Binder design against a DUF5329 domain-containing protein

A loop serine, flanked by a second serine and an isoleucine, is the landmark of this site on a DUF5329 domain-containing protein from Cellvibrionaceae. Beside it lies a helix bearing several basic side chains. The binder is a helical miniprotein of 88 residues.

Target sequence (possibly one domain of the protein): MLVSSHAATAADQQTEAEREIQYLITFVADSGASFVRNGTAHDAKEAAGHLAMKYRNASRYAKTADDFIDNLASKSSITRRLYTVTTADGRELTASEWLHSALDEYRQSVSASSP

Starting design: PSEEERREIARLLRQLIDIVENDADLHQVIKEIINRLMRLARGNTELVNFLRDFYSFIVESRRRGEIDKEQLRRFERRAYEFLRQVEQ

This is the structural model for those sequences.
Amino acid sequence: MLVSSHAATAADQQTEAEREIQYLITFVADSGASFVRNGTAHDAKEAAGHLAMKYRNASRYAKTADDFIDNLASKSSITRRLYTVTTADGRELTASEWLHSALDEYRQSVSASSP
Amino acid sequence: PSEEERREIARLLRQLIDIVENDADLHQVIKEIINRLMRLARGNTELVNFLRDFYSFIVESRRRGEIDKEQLRRFERRAYEFLRQVEQ
């Protein structure tokens, strides 16, 4: 496990966060999952559109993909209810758990692809 | 309002509408947009009253832990009406 020692600039870190957040939005869009937000079920495309809306309007709260999940994609800022997900295979979990798992898998896949 | 101010009012209304169409689920951003609109809309009593009523609805929704979707759609429609007025 070799982590590059090159210091990333602020612009590089922001671009990485944007790439990871876009990955998460696309992951949600293609998931076939059902999302419950404030007691209403939404399909995967609607859920991805909602996350995209949050990112375009509130990116200052999402300096990393982790922040995006924790600050914008985990619960309603109005009702304070957690977002929950039923995956296509029927598993139920919080959106936070699901998205953090997807992010971890993405990051592992990117690290495994580096020479 | 100046032409620059009219453009900024329109931009902020479009941003507000984008959020409202997605269930208004960005409370802090809504608060910031409303505060900026309030400063620009001084003298436009109808817009000021709309902004005050909308923010009161958001505050009450947070207190109750519920969003009345029909009321939200009414606020959305009114926001579109103000946007059209500003852009004409």

All structures, and all judgments of whether an edit helps binding, are computed rather than measured. Each step edits the working design, the best so far. Target residues are labelled as such, and all others are the binder's.

Step 1. Q15N shortens a helix 1 residue that hydrogen-bonds to target N57, and V29Q replaces a helix 2 valine grazing target N57, A58, R60 and Y61. The modelled variant is seemingly a weaker binder and is dropped. Q29 rests against target A58, but N15 loses the hydrogen bond, probably for lack of reach.

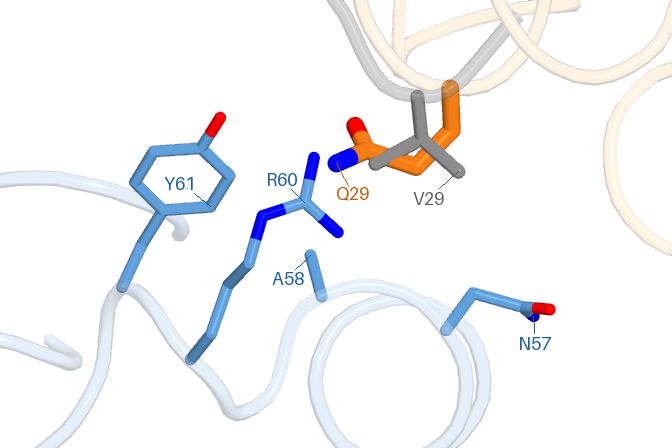
V29Q near target N57, A58, R60 and Y61, with the old side chain gray, the new one orange and target residues blue. Throughout, dashed lines are the polar contacts of just the one model drawn; the discussion ignores those that don't recur across predictions.

Step 2. L26F enlarges a loop leucine lying against target M53, K54 and A58, while I58P alters a helix 3 contact with target I78. Applied to the working design, the pair is predicted to disfavor binding strongly and is discarded. F26 reaches target L72, but both it and D25 lose hydrogen bonds to target S77. The ring may displace the loop, and proline may strain the helix.

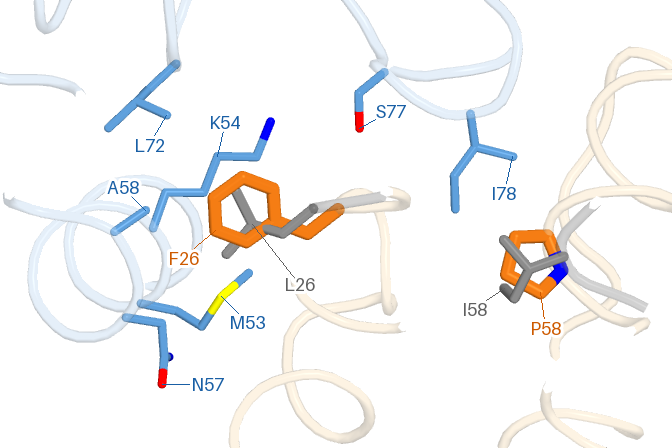
L26F and I58P with target M53, K54, A58, L72, S77 and I78.

Step 3. D25H and L26Q change adjacent loop residues. D25 hydrogen-bonds to target K54, S76, S77, I78 and Y83, and L26 supplies nonpolar contact. Following these edits, predicted binding is much weaker, and neither is kept. No reliable bound arrangement emerges, plausibly because both the polar network and its hydrophobic support are disrupted.

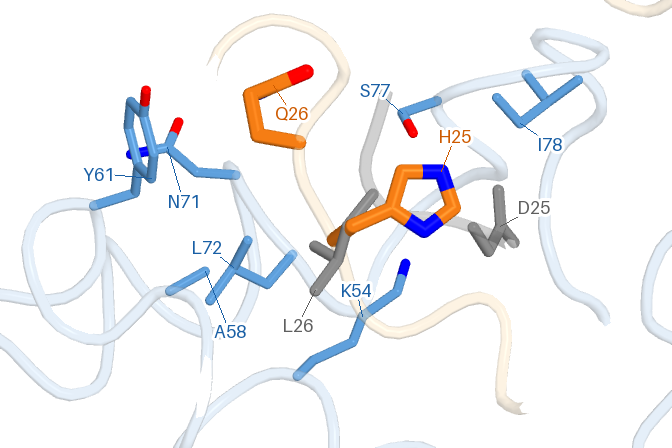
D25H and L26Q, overlaid on the earlier pose, near target K54, A58, S77 and I78.

Step 4. N22L, D23N, D25Q and E32S alter a contact with target M53, the D25 network, and salt bridges from D23 to target R37 and E32 to target R60. Per the model, the set probably impairs recognition severely, so it is dropped. The binder cannot be placed with confidence. Removing three acids opposite a basic surface is a likely cause.

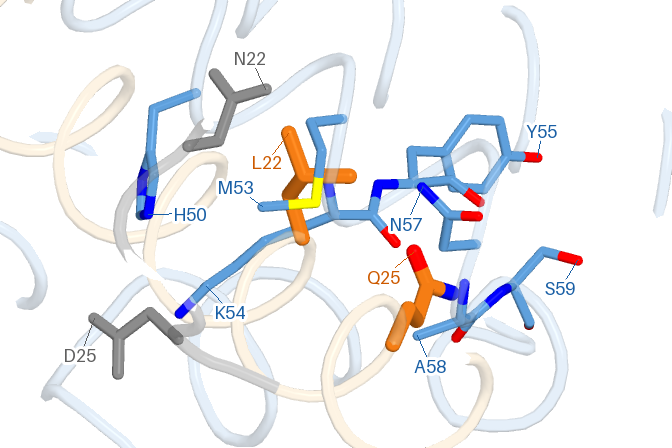
D25Q and N22L, overlaid on the earlier pose, near target H50, M53, K54 and N57.

Step 5. D23E lengthens the loop acid paired with target R37, and I67V trims a loop residue touching target I78 and T79. The modelled variant appears to bind less well and is set aside. E23 keeps the salt bridge and adds a hydrogen bond to target H42, but V67 loses target T79. The lost packing may outweigh the new bond.

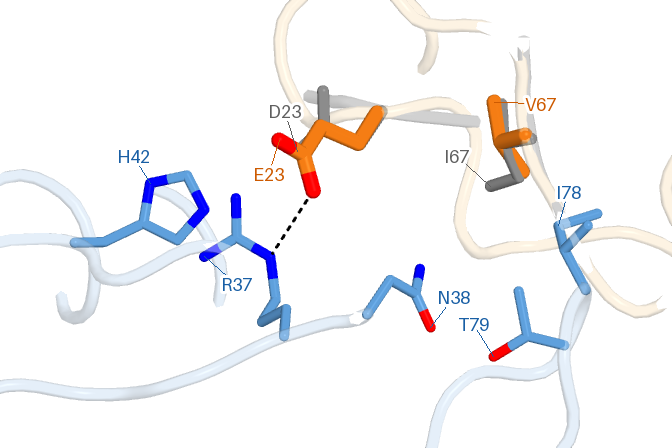
I67V and D23E with target R37, H42, I78 and T79.

Step 6. N22G removes a helix 1 side chain touching target M53, and H27Y replaces a helix 2 histidine resting on target S77 and I78. Together they are predicted to favor binding, and the variant becomes the working design. The G22 backbone hydrogen-bonds to target H50, while Y27 keeps the histidine's contacts, including a backbone bond to target S77. Glycine may allow a closer approach, or tyrosine may cover the loop better; this step cannot separate them.

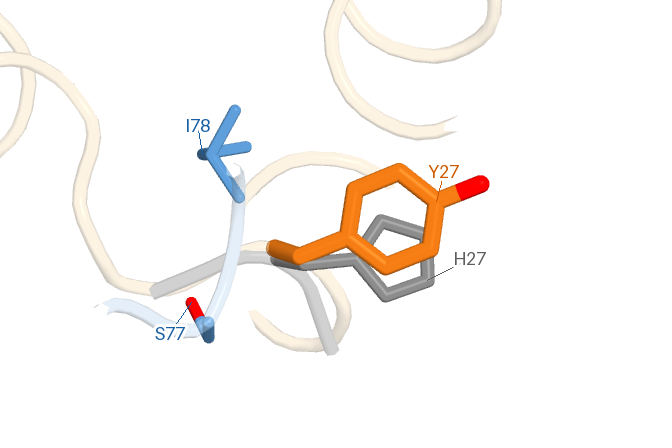
H27Y against target S77 and I78.

Step 7. G22N and Y27H restore the earlier residues facing target H50, S77 and I78, while K31L and E70A change positions without stable target contact. Computed binding is weaker, so G22 and Y27 stay. H27 makes additional hydrogen bonds to target S77, but N22 merely leans on target H50 and M53. Losing the backbone bond there may matter, as may the other two edits.

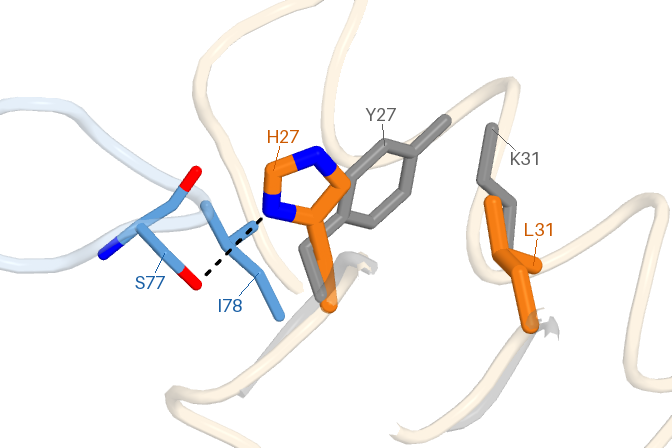
Y27H and K31L, with target S77 and I78.

Step 8. D18E lengthens a helix 1 acid bonded to target R56 and N57. Q28V, V29S and E66D change residues that only skim the target. The model suggests impaired recognition, and the set is discarded. E18 keeps its partners, S29 bonds to the target N57 backbone, and D66 pairs with target R81. These gains may be offset by D25 losing its packing on target K54 and its bond to the target I78 backbone.

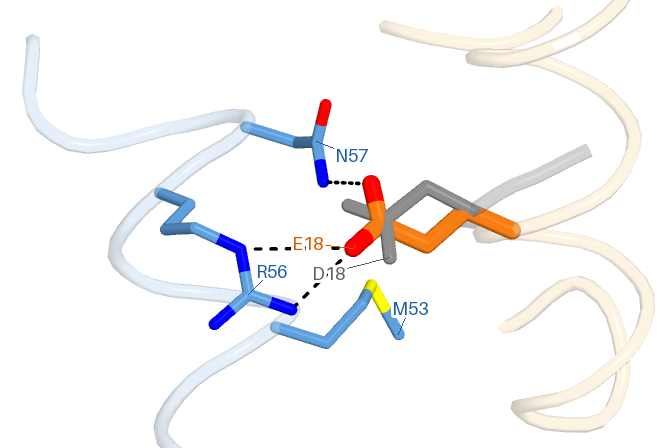
D18E with target M53, R56 and N57.

Step 9. L26F, V29L, R62L and I67M alter the leucine against the target helix, a marginal valine, a helix 3 arginine contacting target S77, I78 and R80, and an isoleucine on target I78. The modelled variant is seemingly a far weaker binder and is dropped. F26 shifts toward target Y61 and L72, again losing its bond to target S77, and L62 retains only target I78. Phenylalanine may be too bulky at 26.

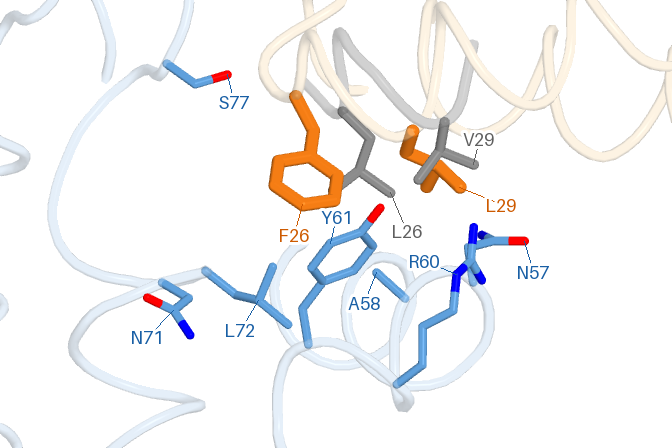
L26F and V29L with target N57, A58, Y61, L72 and S77.

Step 10. D25S shortens the aspartate, which in the working design also forms a salt bridge with target K54. Q28E, I67M and K69H change a glancing contact with target Y61, packing on target I78, and a helix 4 hydrogen bond to target T40. The set is predicted to disfavor binding heavily and is not kept. S25 bonds only to target H50 and S77, and H69 loses target T40. Serine probably lacks the charge and reach to replace the carboxylate.

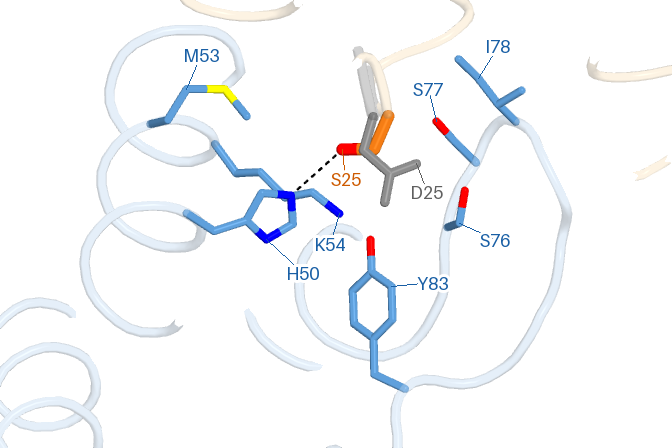
D25S with target H50, K54, S76, S77, I78 and Y83.

Step 11. D25H replaces the same networked aspartate, and Y27L replaces the ring on target S77 and I78. Afterward the binder is expected to bind far more weakly, and the working design stands. As with the earlier D25H variant, no dependable pose is found, suggesting that histidine fits this polar pocket poorly.

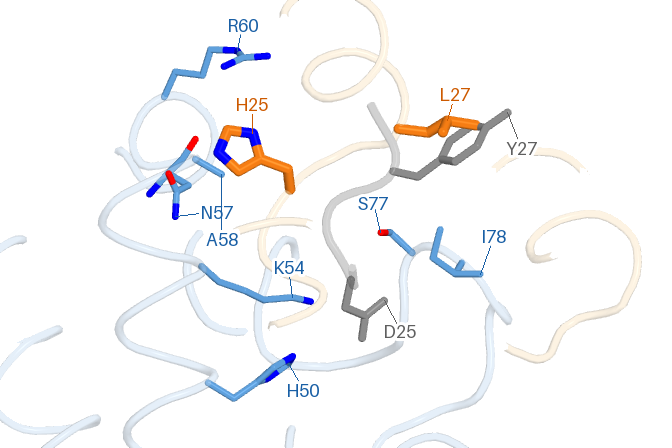
D25H and Y27L, overlaid on the earlier pose, near target H50, K54, S77 and I78.

Step 12. Q28I changes a residue grazing target Y61, and T45V and F54L change helix 3 positions without lasting target contact. R62Y replaces the arginine that bonds to the target S77 backbone but lies near positively charged target R80. Per the model, these edits probably enhance recognition, and all four enter the working design. Y62 gives up the target S77 bond but keeps packing on target I78 and R80, with a backbone bond to the latter. Relieving repulsion while preserving packing is a plausible reason, though no edit is isolated.

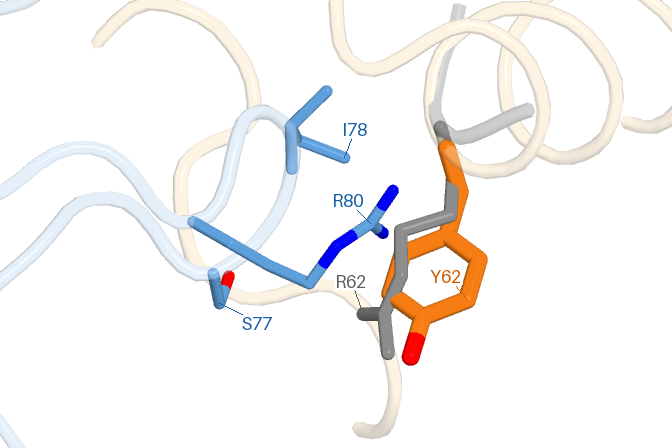
R62Y with target S77, I78 and R80.

Step 13. D23N neutralizes the partner of target R37, and A24V enlarges a loop residue skimming target I78. Y27L and K69L alter contacts with the target's serine loop and target T40. The modelled variant looks much weaker as a binder and is discarded. V24 and L27 both pack on target I78, but the target T40 bond and the salt bridges to target R37 and K54 disappear. Nonpolar contact apparently cannot compensate.

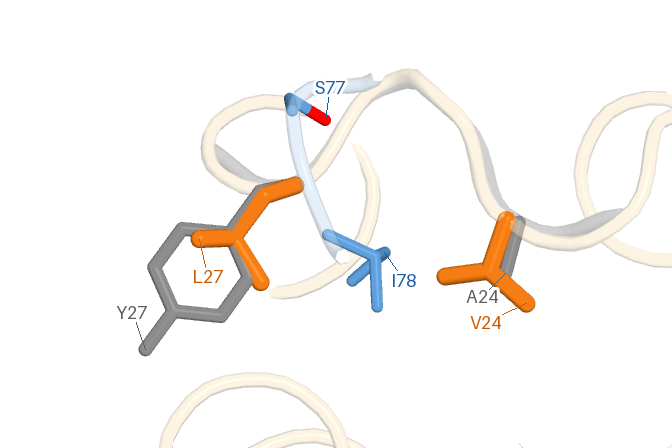
Y27L and A24V against target S77 and I78.

Step 14. D25S removes the carboxylate paired with target K54, and Y62R restores arginine in place of the ring on target I78 and R80. The pair is predicted to disfavor binding and is dropped. The binder shifts, S25 makes only faint contact, and Q15 and D18 lose their bonds to the target helix. This suggests that D25 helps fix the binder's position, though renewed repulsion at 62 may contribute.

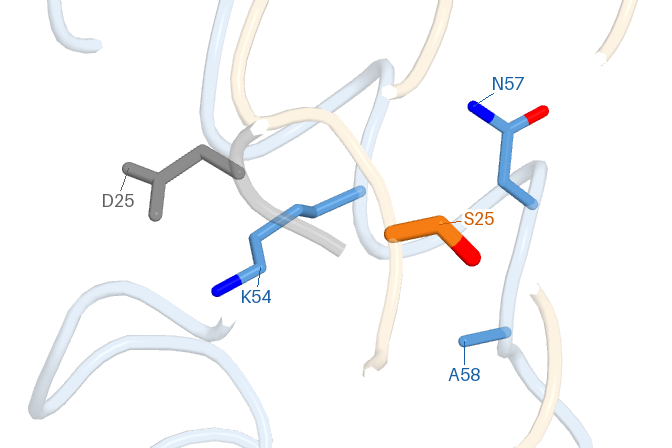
D25S near target K54, N57 and A58, with the old binder overlaid on the new pose.

Step 15. E32F replaces the helix 2 acid paired with target R60, Y62D replaces the ring on target I78 and R80, and I28V and E66M alter peripheral contacts. Predicted binding falls sharply, and none is kept. D62 forms a salt bridge with target R80 but loses the packing, while F32 finds no stable partner. One new charge pair seemingly cannot repay both losses.

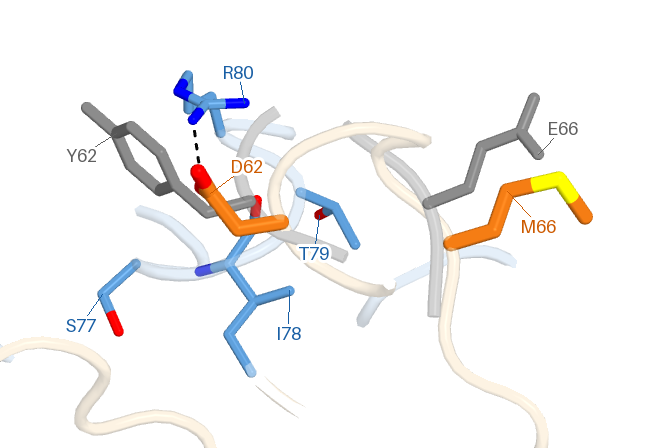
Y62D and E66M with target S77, I78, T79 and R80.

Step 16. A24Q and G65W enlarge two small loop residues, both brushing target I78, with G65 also near target T79 and R80. The model indicates greatly impaired recognition, so both are dropped. W65 packs on target T79 and R80, but D25 loses hydrogen bonds to target K54 and I78. The added bulk may unseat the loop carrying D25.

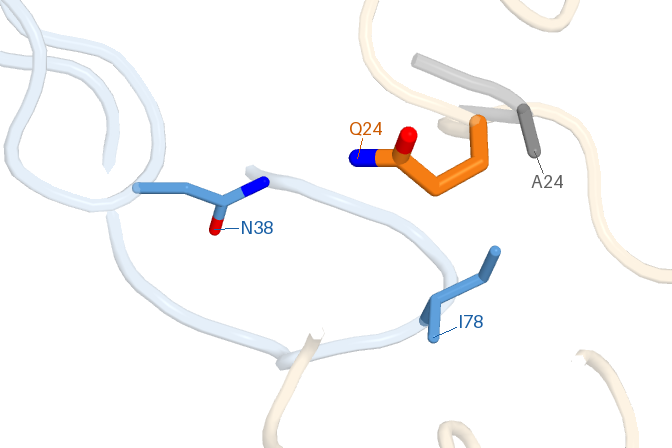
A24Q near target N38 and I78.

Step 17. I19L changes a helix 1 contact with target N57, and E32F replaces the partner of target R60. The modelled variant is seemingly a much poorer binder and is set aside. L19 still touches target N57, whereas F32 makes no lasting contact and D25 loses its target I78 bond. The missing salt bridge, shared with step 15, is a likely contributor.

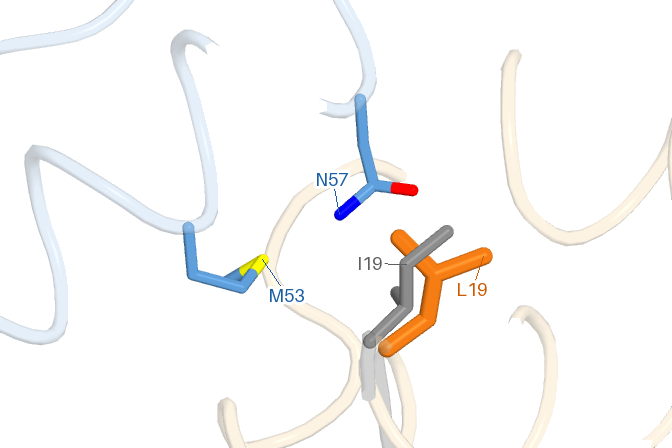
I19L near target M53 and N57.

Step 18. L26D puts an acid where leucine lies against target K54, N57 and A58, and V29Q changes the marginal valine nearby. The pair is predicted to disfavor binding strongly and is discarded. Q29 bonds to the target N57 backbone, but D26 retains only its backbone bond to target S77. Even beside a lysine, this spot appears to need nonpolar packing.

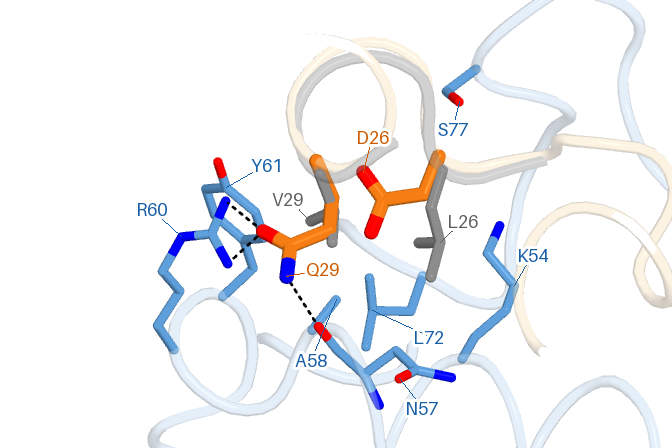
L26D and V29Q with target K54, N57, A58 and S77.

Step 19. A24G, I28Y and G65R change residues in light contact with the target, and Y62R replaces the ring on target I78 and R80. Computed binding is weaker, and the working design is unchanged. R65 touches target T79, but R62 loses the packing, and both arginines sit near target R80, probably repelling it.

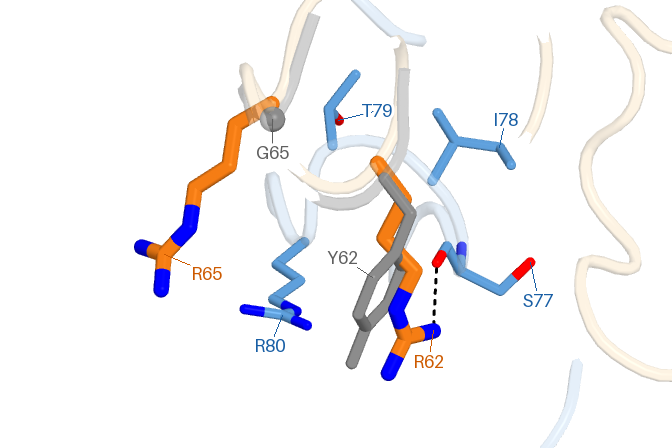
Y62R and G65R with target S77, I78, T79 and R80.

The best design comes from step 12 and carries N22G, H27Y, Q28I, T45V, F54L and R62Y. It is predicted to bind far better than the start, with a confidently modelled interface.

Final design: PSEEERREIARLLRQLIDIVEGDADLYIVIKEIINRLMRLARGNVELVNFLRDLYSFIVESYRRGEIDKEQLRRFERRAYEFLRQVEQ

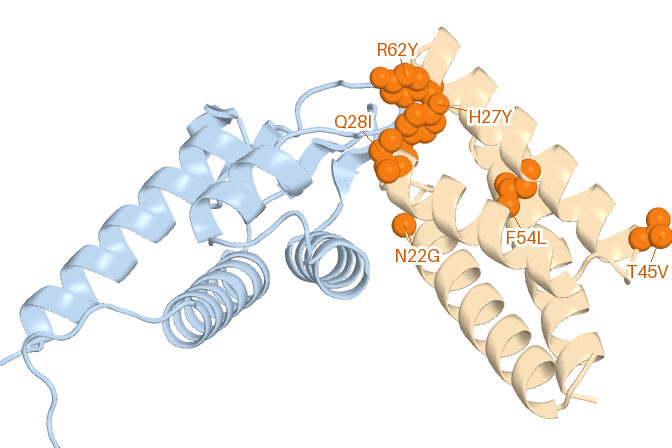
The final complex, with the target pale blue, the binder pale orange and side chains that differ from the start as orange spheres.

Every step combines edits, so preferences at single positions are inferences. The predictions favor a binder centered on residues 25 to 27. Position 25 wants aspartate, pairing with target K54 and hydrogen-bonding to target S76, S77, I78 and Y83. Position 26 wants a medium-sized hydrophobe such as leucine against the target helix, and tyrosine suits 27, over target S77 and I78.

Around this center, the predictions favor acids at 18, 23 and 32, facing target R56, R37 and R60. Glycine at 22, tyrosine at 62 and isoleucine at 67 complete the fit against target H50, R80 and I78, while Q15 and K69 reach target N57 and T40. They disfavor replacing D25, an aromatic or polar residue at 26, bulk at 24 and 65, positive charge near target R80, and new contacts gained at the expense of the D25 network.